Editing a minibinder against a hydrogenase maturation protease

The target is a hydrogenase maturation protease from Thioalkalivibrio.

Target sequence: MSRALVIGIGNPWRGDDGVGAAVVQVLAGTPGIQVAKCGGEPAELMQCWAGFDRVILVDAVVTGGTPGAILRLTVDQPLPSTPRHSSHGLGLAEAVELARALGELPPGLVIYGIEPQSTDDGTSLSPAVADAVTTVARAICEELDICRRGAEAQREK

Starting binder sequence: SPESAAERRRRERMYKRLPELWEEFQYLRRRLDEADEQARRSKDPEERRRLEREIAELEREIEEIYRQMMSVP

Here is the predicted structure of the unmutated complex.
Amino acid sequence: MSRALVIGIGNPWRGDDGVGAAVVQVLAGTPGIQVAKCGGEPAELMQCWAGFDRVILVDAVVTGGTPGAILRLTVDQPLPSTPRHSSHGLGLAEAVELARALGELPPGLVIYGIEPQSTDDGTSLSPAVADAVTTVARAICEELDICRRGAEAQREK
Amino acid sequence: SPESAAERRRRERMYKRLPELWEEFQYLRRRLDEADEQARRSKDPEERRRLEREIAELEREIEEIYRQMMSVP
């Protein structure tokens, strides 16, 4: 069973920017999942995920959507990484694109983005973002086949 | 197995060199965004021309920094 790594991106001291840390905290101790926290800088990310085949990043993502909205991105989706235009993009997206260009992406990379409401100082998540933490943690477990449903399917077949 | 000496040296170069280049890249990107915003709002043709020259220079600097980051390994 290959080990999966879930990385929470962002600053837990800045309101909803701590949503990645919150998801990681919910997942901590789950068998089959390793957790880590990272600021999102590309050298830090590449050092953190080196050697893992399955990597999931969780970050606050501003798209203009409803607070607490969840998006799931794979490495094949277009990310705003060009230097020419300011678009609504992720600082994380730029780091991921650099890692791609350097040949340092893990084979299975997924990004869960959660739309923040407020990133003012503080450690509390807004209610909509806090609700999203539970939803994302469950989705990650299902994606990594950590739930009993996956084990039961193997035994029945 | 990933433990070749060449692979380890490559990772060490990336770890040592990329943070400073990344900071410069992000700084230039912020300056580009600000110049784009100013040019979009300006109604003065001379100011727009100056900003367009600044934008072109920033784009060249950003491409150079990106090329440097790509050559770190």

All structures and binding outcomes here are computed predictions, untested by experiment.

Candidate 1 combines K16->A and D36->H in the binder's first helix with Y66->W in its second, and the modelled interaction gets stronger. Y66 only grazes target E97 and L98, whereas W66 rests against target P83 and L98. Position 16 stays out of contact, position 36 gives up a faint touch on target R84 and S86, and binder L32 and E59 both lose target R84. The larger ring plausibly covers more nonpolar surface, but the edits are not tested separately. All three carry forward into the reference, the best design so far.

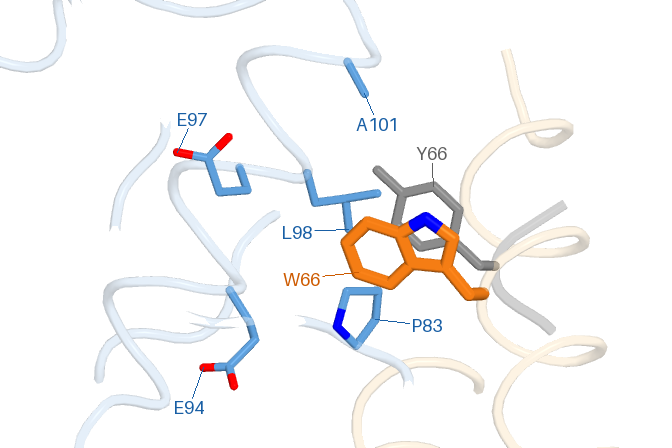
Y66->W near target P83, E97 and L98, with the old side chain gray, the new one orange and target residues blue. Here and below, any dashes link polar atoms that lie close in one sampled model; some don't hold up in repeat predictions, and the text doesn't count them.

Candidate 2 makes M70->K in the second helix, and predicted affinity rises. The methionine lies against target L98 and A101, while the lysine keeps only A101. The contacts alone do not explain the gain, though lysine may suit a partly exposed site, with its carbon chain on the alanine and its charge in water. K70 joins the reference.

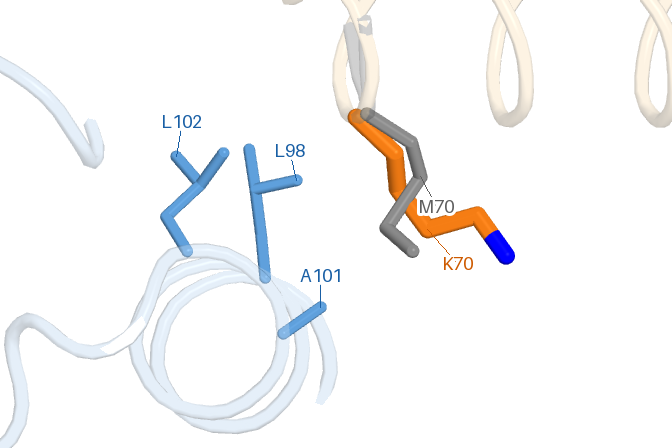
M70->K beside target L98, A101 and L102.

Candidate 3, D33->E in the first helix, leaves predicted affinity essentially unchanged. D33 contacts S86 and hydrogen-bonds to S87 in a target loop, while the longer glutamate only brushes target H85. Elsewhere, binder Y15 gains target M46 and binder W22 gains target L98, which may offset the loss. The reference keeps D33.

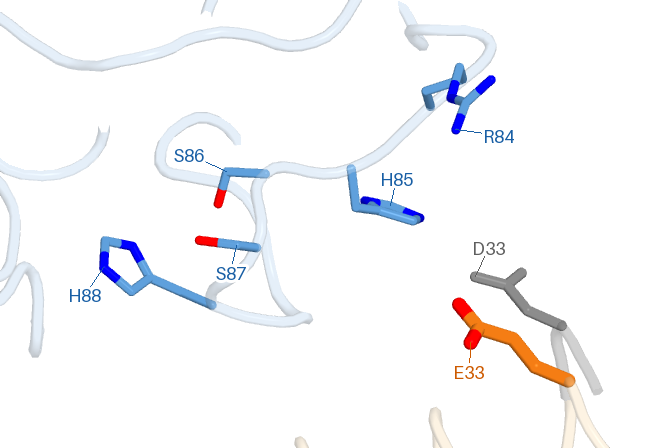
D33->E alongside target residues R84 to H88.

In candidate 4, the first-helix edit R11->M has a strongly negative predicted effect. R11 forms a salt bridge with target E104, and with methionine there the binder can no longer be placed reliably. Methionine keeps much of the length but none of the charge, which suggests that the ion pair helps anchor this end of the helix. R11 stays.

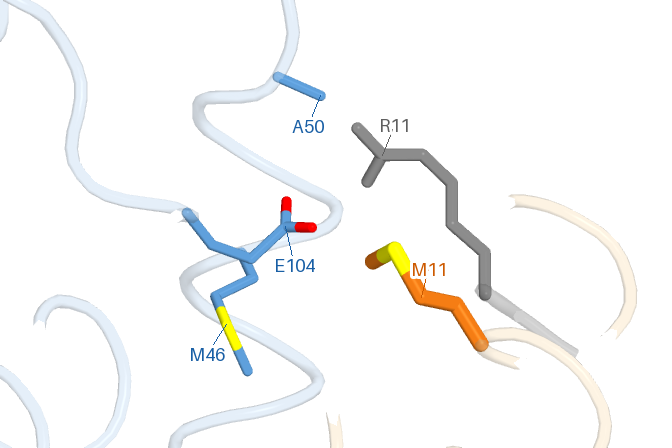
R11->M overlaid on the reference pose, near target M46, A50 and E104.

Candidate 5 carries P19->D in the first helix, an edit that is expected to help. The proline sits against target E41 and A43. The aspartate puts a negative charge close to that same E41, which would normally be unfavorable, so the benefit may lie elsewhere. Binder Y15 gains target M46 and a hydrogen bond to target E104, and binder L18 gains target P42. Meanwhile, binder R10 loses its links to target L102 and E104, and binder W22 loses target A95. The helix appears to settle differently, and D19 enters the reference.

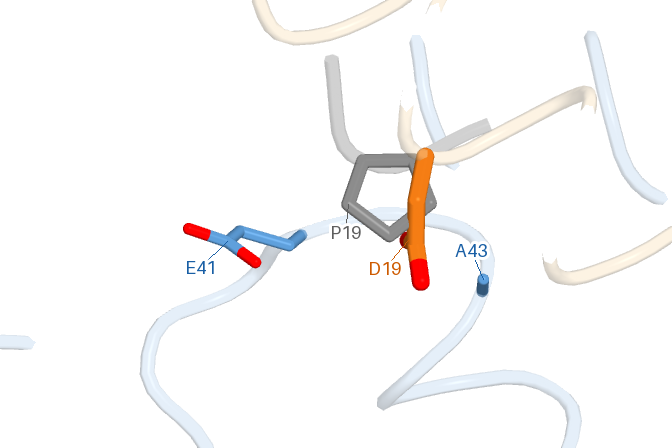
P19->D next to target E41 and A43.

With K70->L in candidate 6, predicted affinity falls. The side chain trades target A101 for L98. Binder F25 gains target E94, but binder M14 loses target L102 and E104, and binder Y15 loses its hydrogen bond. Both leucine and methionine reach target L98 from here and both trail lysine, so extra hydrophobic character seems to bring no benefit at this position. K70 is retained.

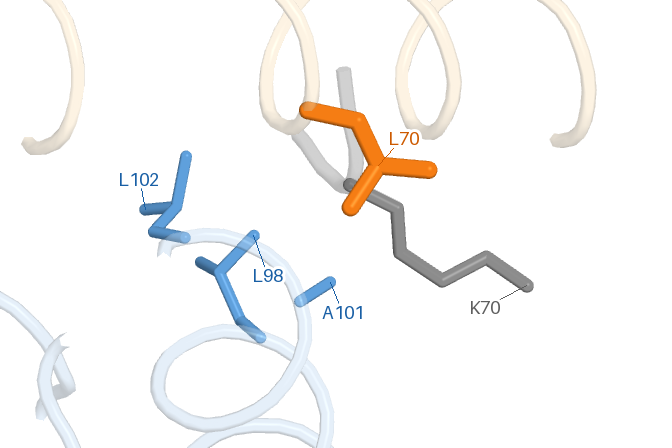
K70->L with target L98, A101 and L102.

Candidate 7 brings together Y15->I, R29->K and I62->L, and the modelled interaction weakens. Y15 covers target A43, M46 and Q47 and hydrogen-bonds to target E104, whereas isoleucine keeps only Q47. R29 has a salt bridge to target E94, but lysine, despite its matching charge, merely skims the target's P83 to S86 stretch. In the second helix, position 62 loses a marginal contact with target R84. Either first-helix loss could account for the result, and none of the edits is kept.

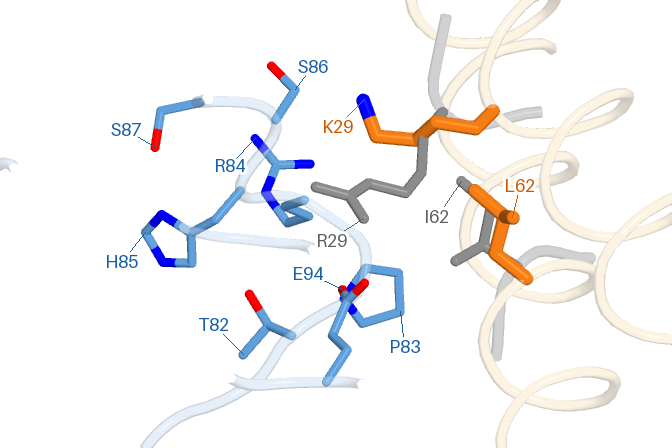
R29->K and I62->L near target T82 to S87 and E94.

Candidate 8 has M14->I in the first helix, which is expected to hurt. Methionine reaches target L102 and E104, while the shorter, branched isoleucine holds no lasting contact. Binder Y15 also loses its hydrogen bond and binder L18 loses target M46, although binder F25 and I62 pick up target E94 and P83, respectively. Reach and flexibility probably matter here, and the reference keeps M14.

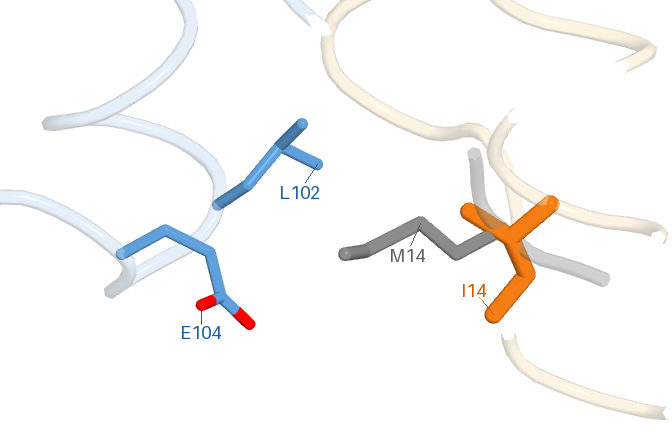
M14->I beside target L102 and E104.

For candidate 9, with R11->I, M14->Q and H36->L, predicted affinity falls sharply. In the reference, these first-helix residues supply the salt bridge to target E104, the contacts with target L102 and E104, and a contact with target H85, respectively. The variant has no dependable placement from which to read new contacts. Losing R11 may be enough, as in candidate 4, but the other edits could contribute. All are dropped.

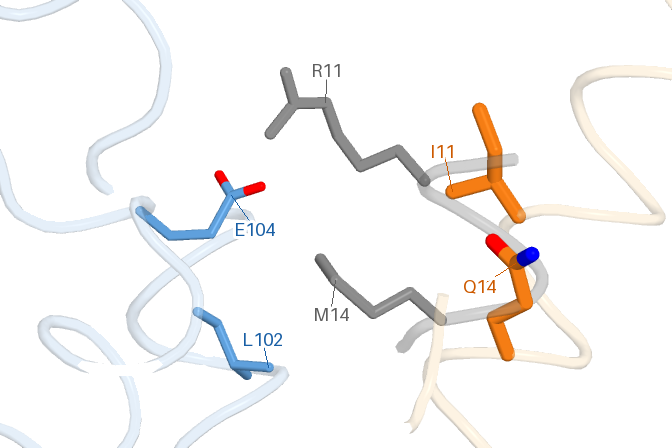
M14->Q and R11->I near target L102 and E104.

Candidate 10 restores a starting residue with W66->Y, and the predicted effect is negative. In the current reference, W66 lies across E94, E97 and L98 on a target helix. Tyrosine keeps E94 and L98 but exchanges E97 for target P83, and binder Y15 loses its hydrogen bond. This single edit supports a role for tryptophan in the gain of candidate 1, perhaps because its broader ring covers the helix better. W66 remains.

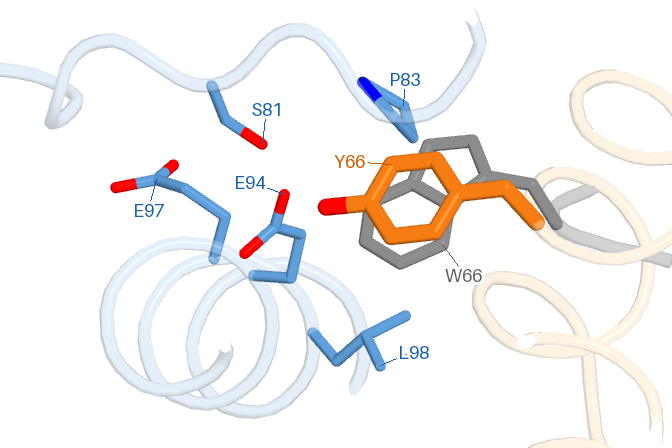
W66->Y against target P83, E94, E97 and L98.

Candidate 11 makes M69->A in the second helix, and the modelled interaction gets much weaker. Both residues touch target L98, but a methyl group can bury far less of a leucine than methionine can. The first helix is affected too: binder M14 loses target L102, binder Y15 loses its hydrogen bond, and binder L18 trades target P42 for L102. An underfilled spot may be changing how the whole binder sits. The edit is discarded.

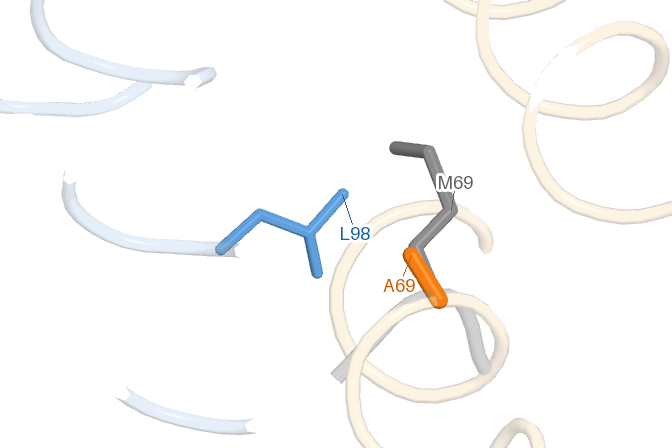
M69->A next to target L98.

Candidate 12 introduces W22->H in the first helix, and predicted affinity falls. Tryptophan spans two parts of the target, E41 and P42 on one side and E94 and L98 on the other. Histidine hydrogen-bonds to target E41 and touches target P42 and L90, but no longer reaches E94 or L98. The new polar bond apparently cannot replace a large bridging ring, even with binder D19 no longer close to target E41. W22 is kept.

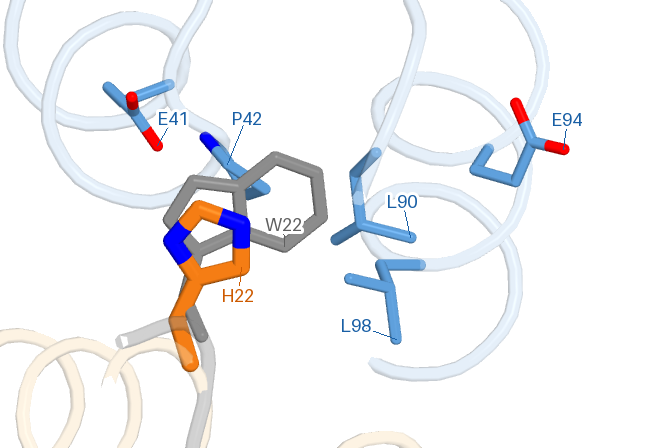
W22->H among target E41, P42, L90, E94 and L98.

In candidate 13, Y15->L has a positive predicted effect. Leucine preserves the contacts with target A43, M46 and Q47 while giving up the hydrogen bond to target E104. Binder R11 gains a hydrogen bond to the backbone of target M46, and target L102 now meets binder L18 instead of M14. A compact nonpolar side chain may let the helix fit more snugly. The tyrosine's hydrogen bond looks dispensable, so its loss need not explain earlier setbacks. L15 becomes part of the reference.

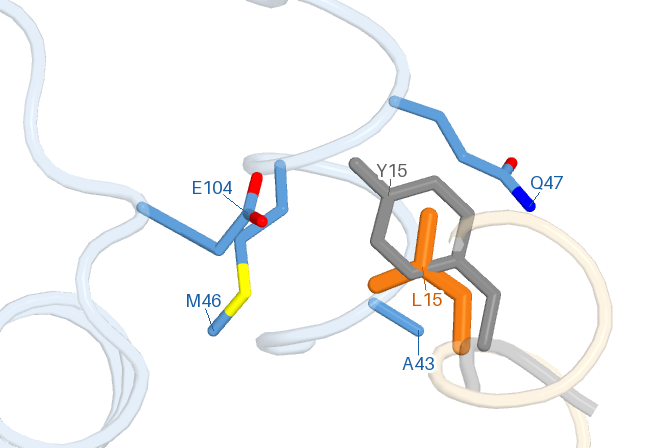
Y15->L with target A43, M46, Q47 and E104.

Candidate 14, D19->A, is expected to hurt badly. The aspartate touches target A43 and sits near the like charge of target E41. Removing that repulsion might seem useful, yet the alanine variant finds no convincing bound arrangement. Aspartate thus outperforms both proline and alanine, for reasons the contacts do not reveal, and it stays.

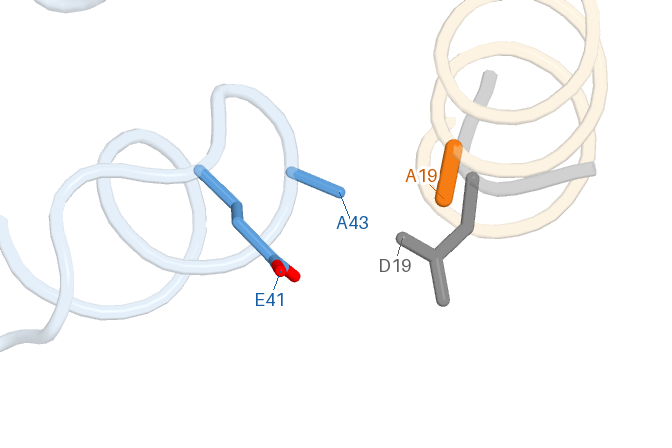
D19->A overlaid on the reference pose, beside target E41 and A43.

With the first-helix edit L18->R, candidate 15 shows a steep fall in predicted affinity. L18 nestles among target P42, A43, M46 and L102, all nonpolar, and the arginine variant cannot be positioned with any certainty. The likely cause is the cost of burying a long, charged side chain in a hydrophobic patch. The reference retains L18.

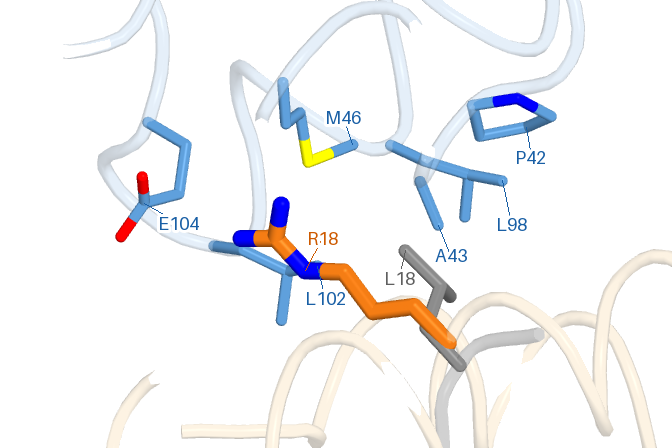
L18->R overlaid on the reference pose, among target P42, A43, M46 and L102.

Candidate 16 combines L15->Y, R29->M and P73->A, and the modelled interaction becomes far weaker. Tyrosine touches the same target residues as leucine, but binder R11 loses its backbone hydrogen bond and binder L18 loses target L102, reversing the gains of candidate 13. M29 contacts target L90 in place of the salt bridge to target E94, and the binder's terminal A73 just grazes target L102. The reversion probably costs something and the missing ion pair may add to it, though their shares are unknown. The reference is unchanged.

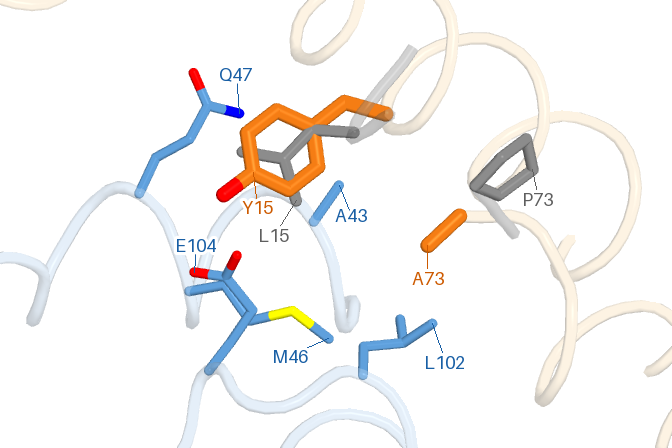
L15->Y and P73->A near target A43, M46, Q47 and L102.

Candidate 17 makes L15->R, with a strongly negative predicted effect. Leucine's fit against target A43, M46 and Q47 gives way to a complex too uncertain to interpret. Since the site accommodates the bulky tyrosine, charge is a likelier problem than size alone. L15 stays in place.

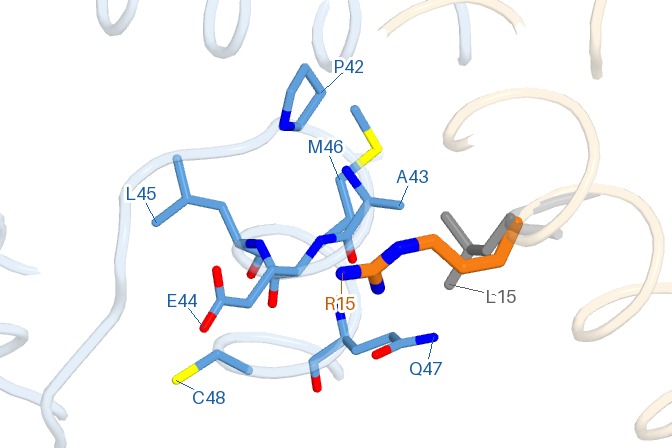
L15->R overlaid on the reference pose, along target P42 to C48.

In candidate 18, L15->Q, L32->S and E63->D together make predicted affinity fall heavily. The edits remove the leucine on target A43, M46 and Q47 and the leucine on target H85, while binder E63 has no regular partner to lose. No trustworthy binding mode emerges. A polar residue at position 15 is a reasonable suspect given the arginine result, but it is not isolated here. None of the three carries forward.

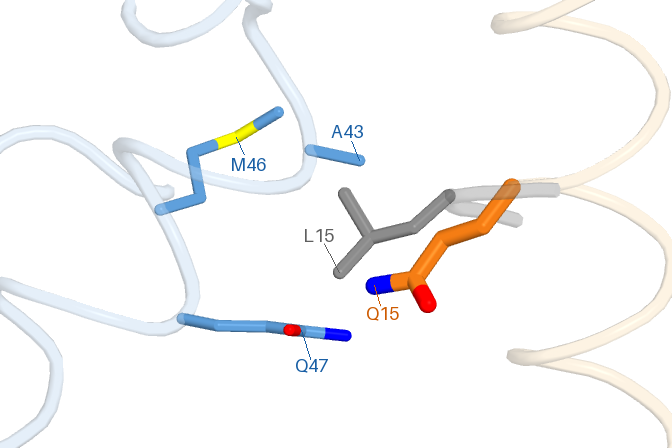
L15->Q beside target A43, M46 and Q47.

Candidate 19 contains F25->L, R30->E and E63->M, and the modelled interaction weakens greatly. F25 makes only glancing contact with target E94, which leucine loses, and positions 30 and 63 have no stable target contact before or after. Elsewhere, binder R11 loses its hydrogen bond to target M46 and binder W22 loses target E94. The direct contacts do not explain so large a drop, which may reflect a change in how the binder's helices sit. These edits are set aside.

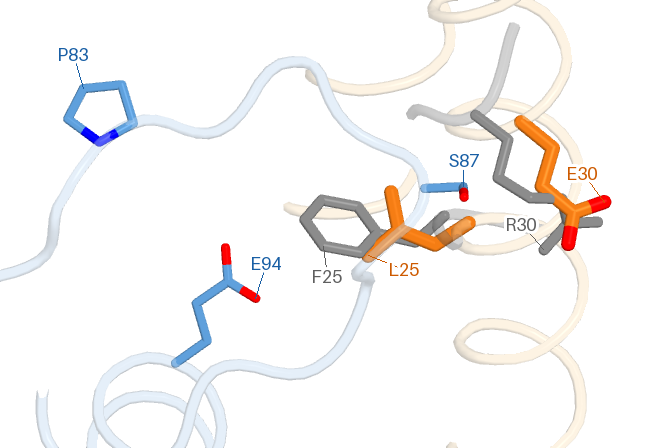
F25->L and R30->E with target P83, S87 and E94.

The best design overall is candidate 13, which carries Y15->L, K16->A, P19->D, D36->H, Y66->W and M70->K. Its modelled interaction is far stronger than that of the starting binder, and its interface is predicted with confidence.

Final binder sequence: SPESAAERRRRERMLARLDELWEEFQYLRRRLDEAHEQARRSKDPEERRRLEREIAELEREIEEIWRQMKSVP

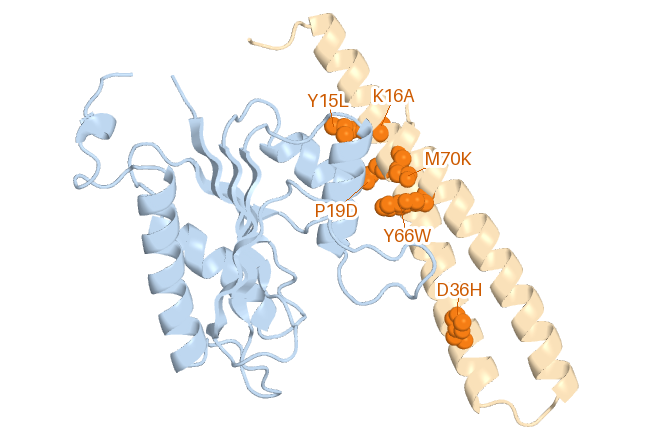
The whole final complex, with the target pale blue, the binder pale orange and side chains that differ from the start as orange spheres.

The predictions favor a binder that covers the target's nonpolar surface around P42, A43, M46, L98 and L102. On the binder's first helix, that means leucines at 15 and 18, a flexible methionine at 14 and a bridging tryptophan at 22. On the second, it means tryptophan at 66 and methionine at 69 over target L98, with lysine at 70 beside target A101. Arginines flank this patch, binder R11 pairing with target E104 and binder R29 with target E94, although the evidence for R29 comes only from combined edits. Aspartate is preferred at 19 despite its acidic neighbor on the target.

The predictions argue against putting arginine at binder positions 15 or 18, removing the charge at 11 or 19, shortening the side chains at 14, 22, 66 or 69, and making 70 more hydrophobic. They also suggest caution with residues that have little direct contact, since editing several at once can still weaken the modelled interface.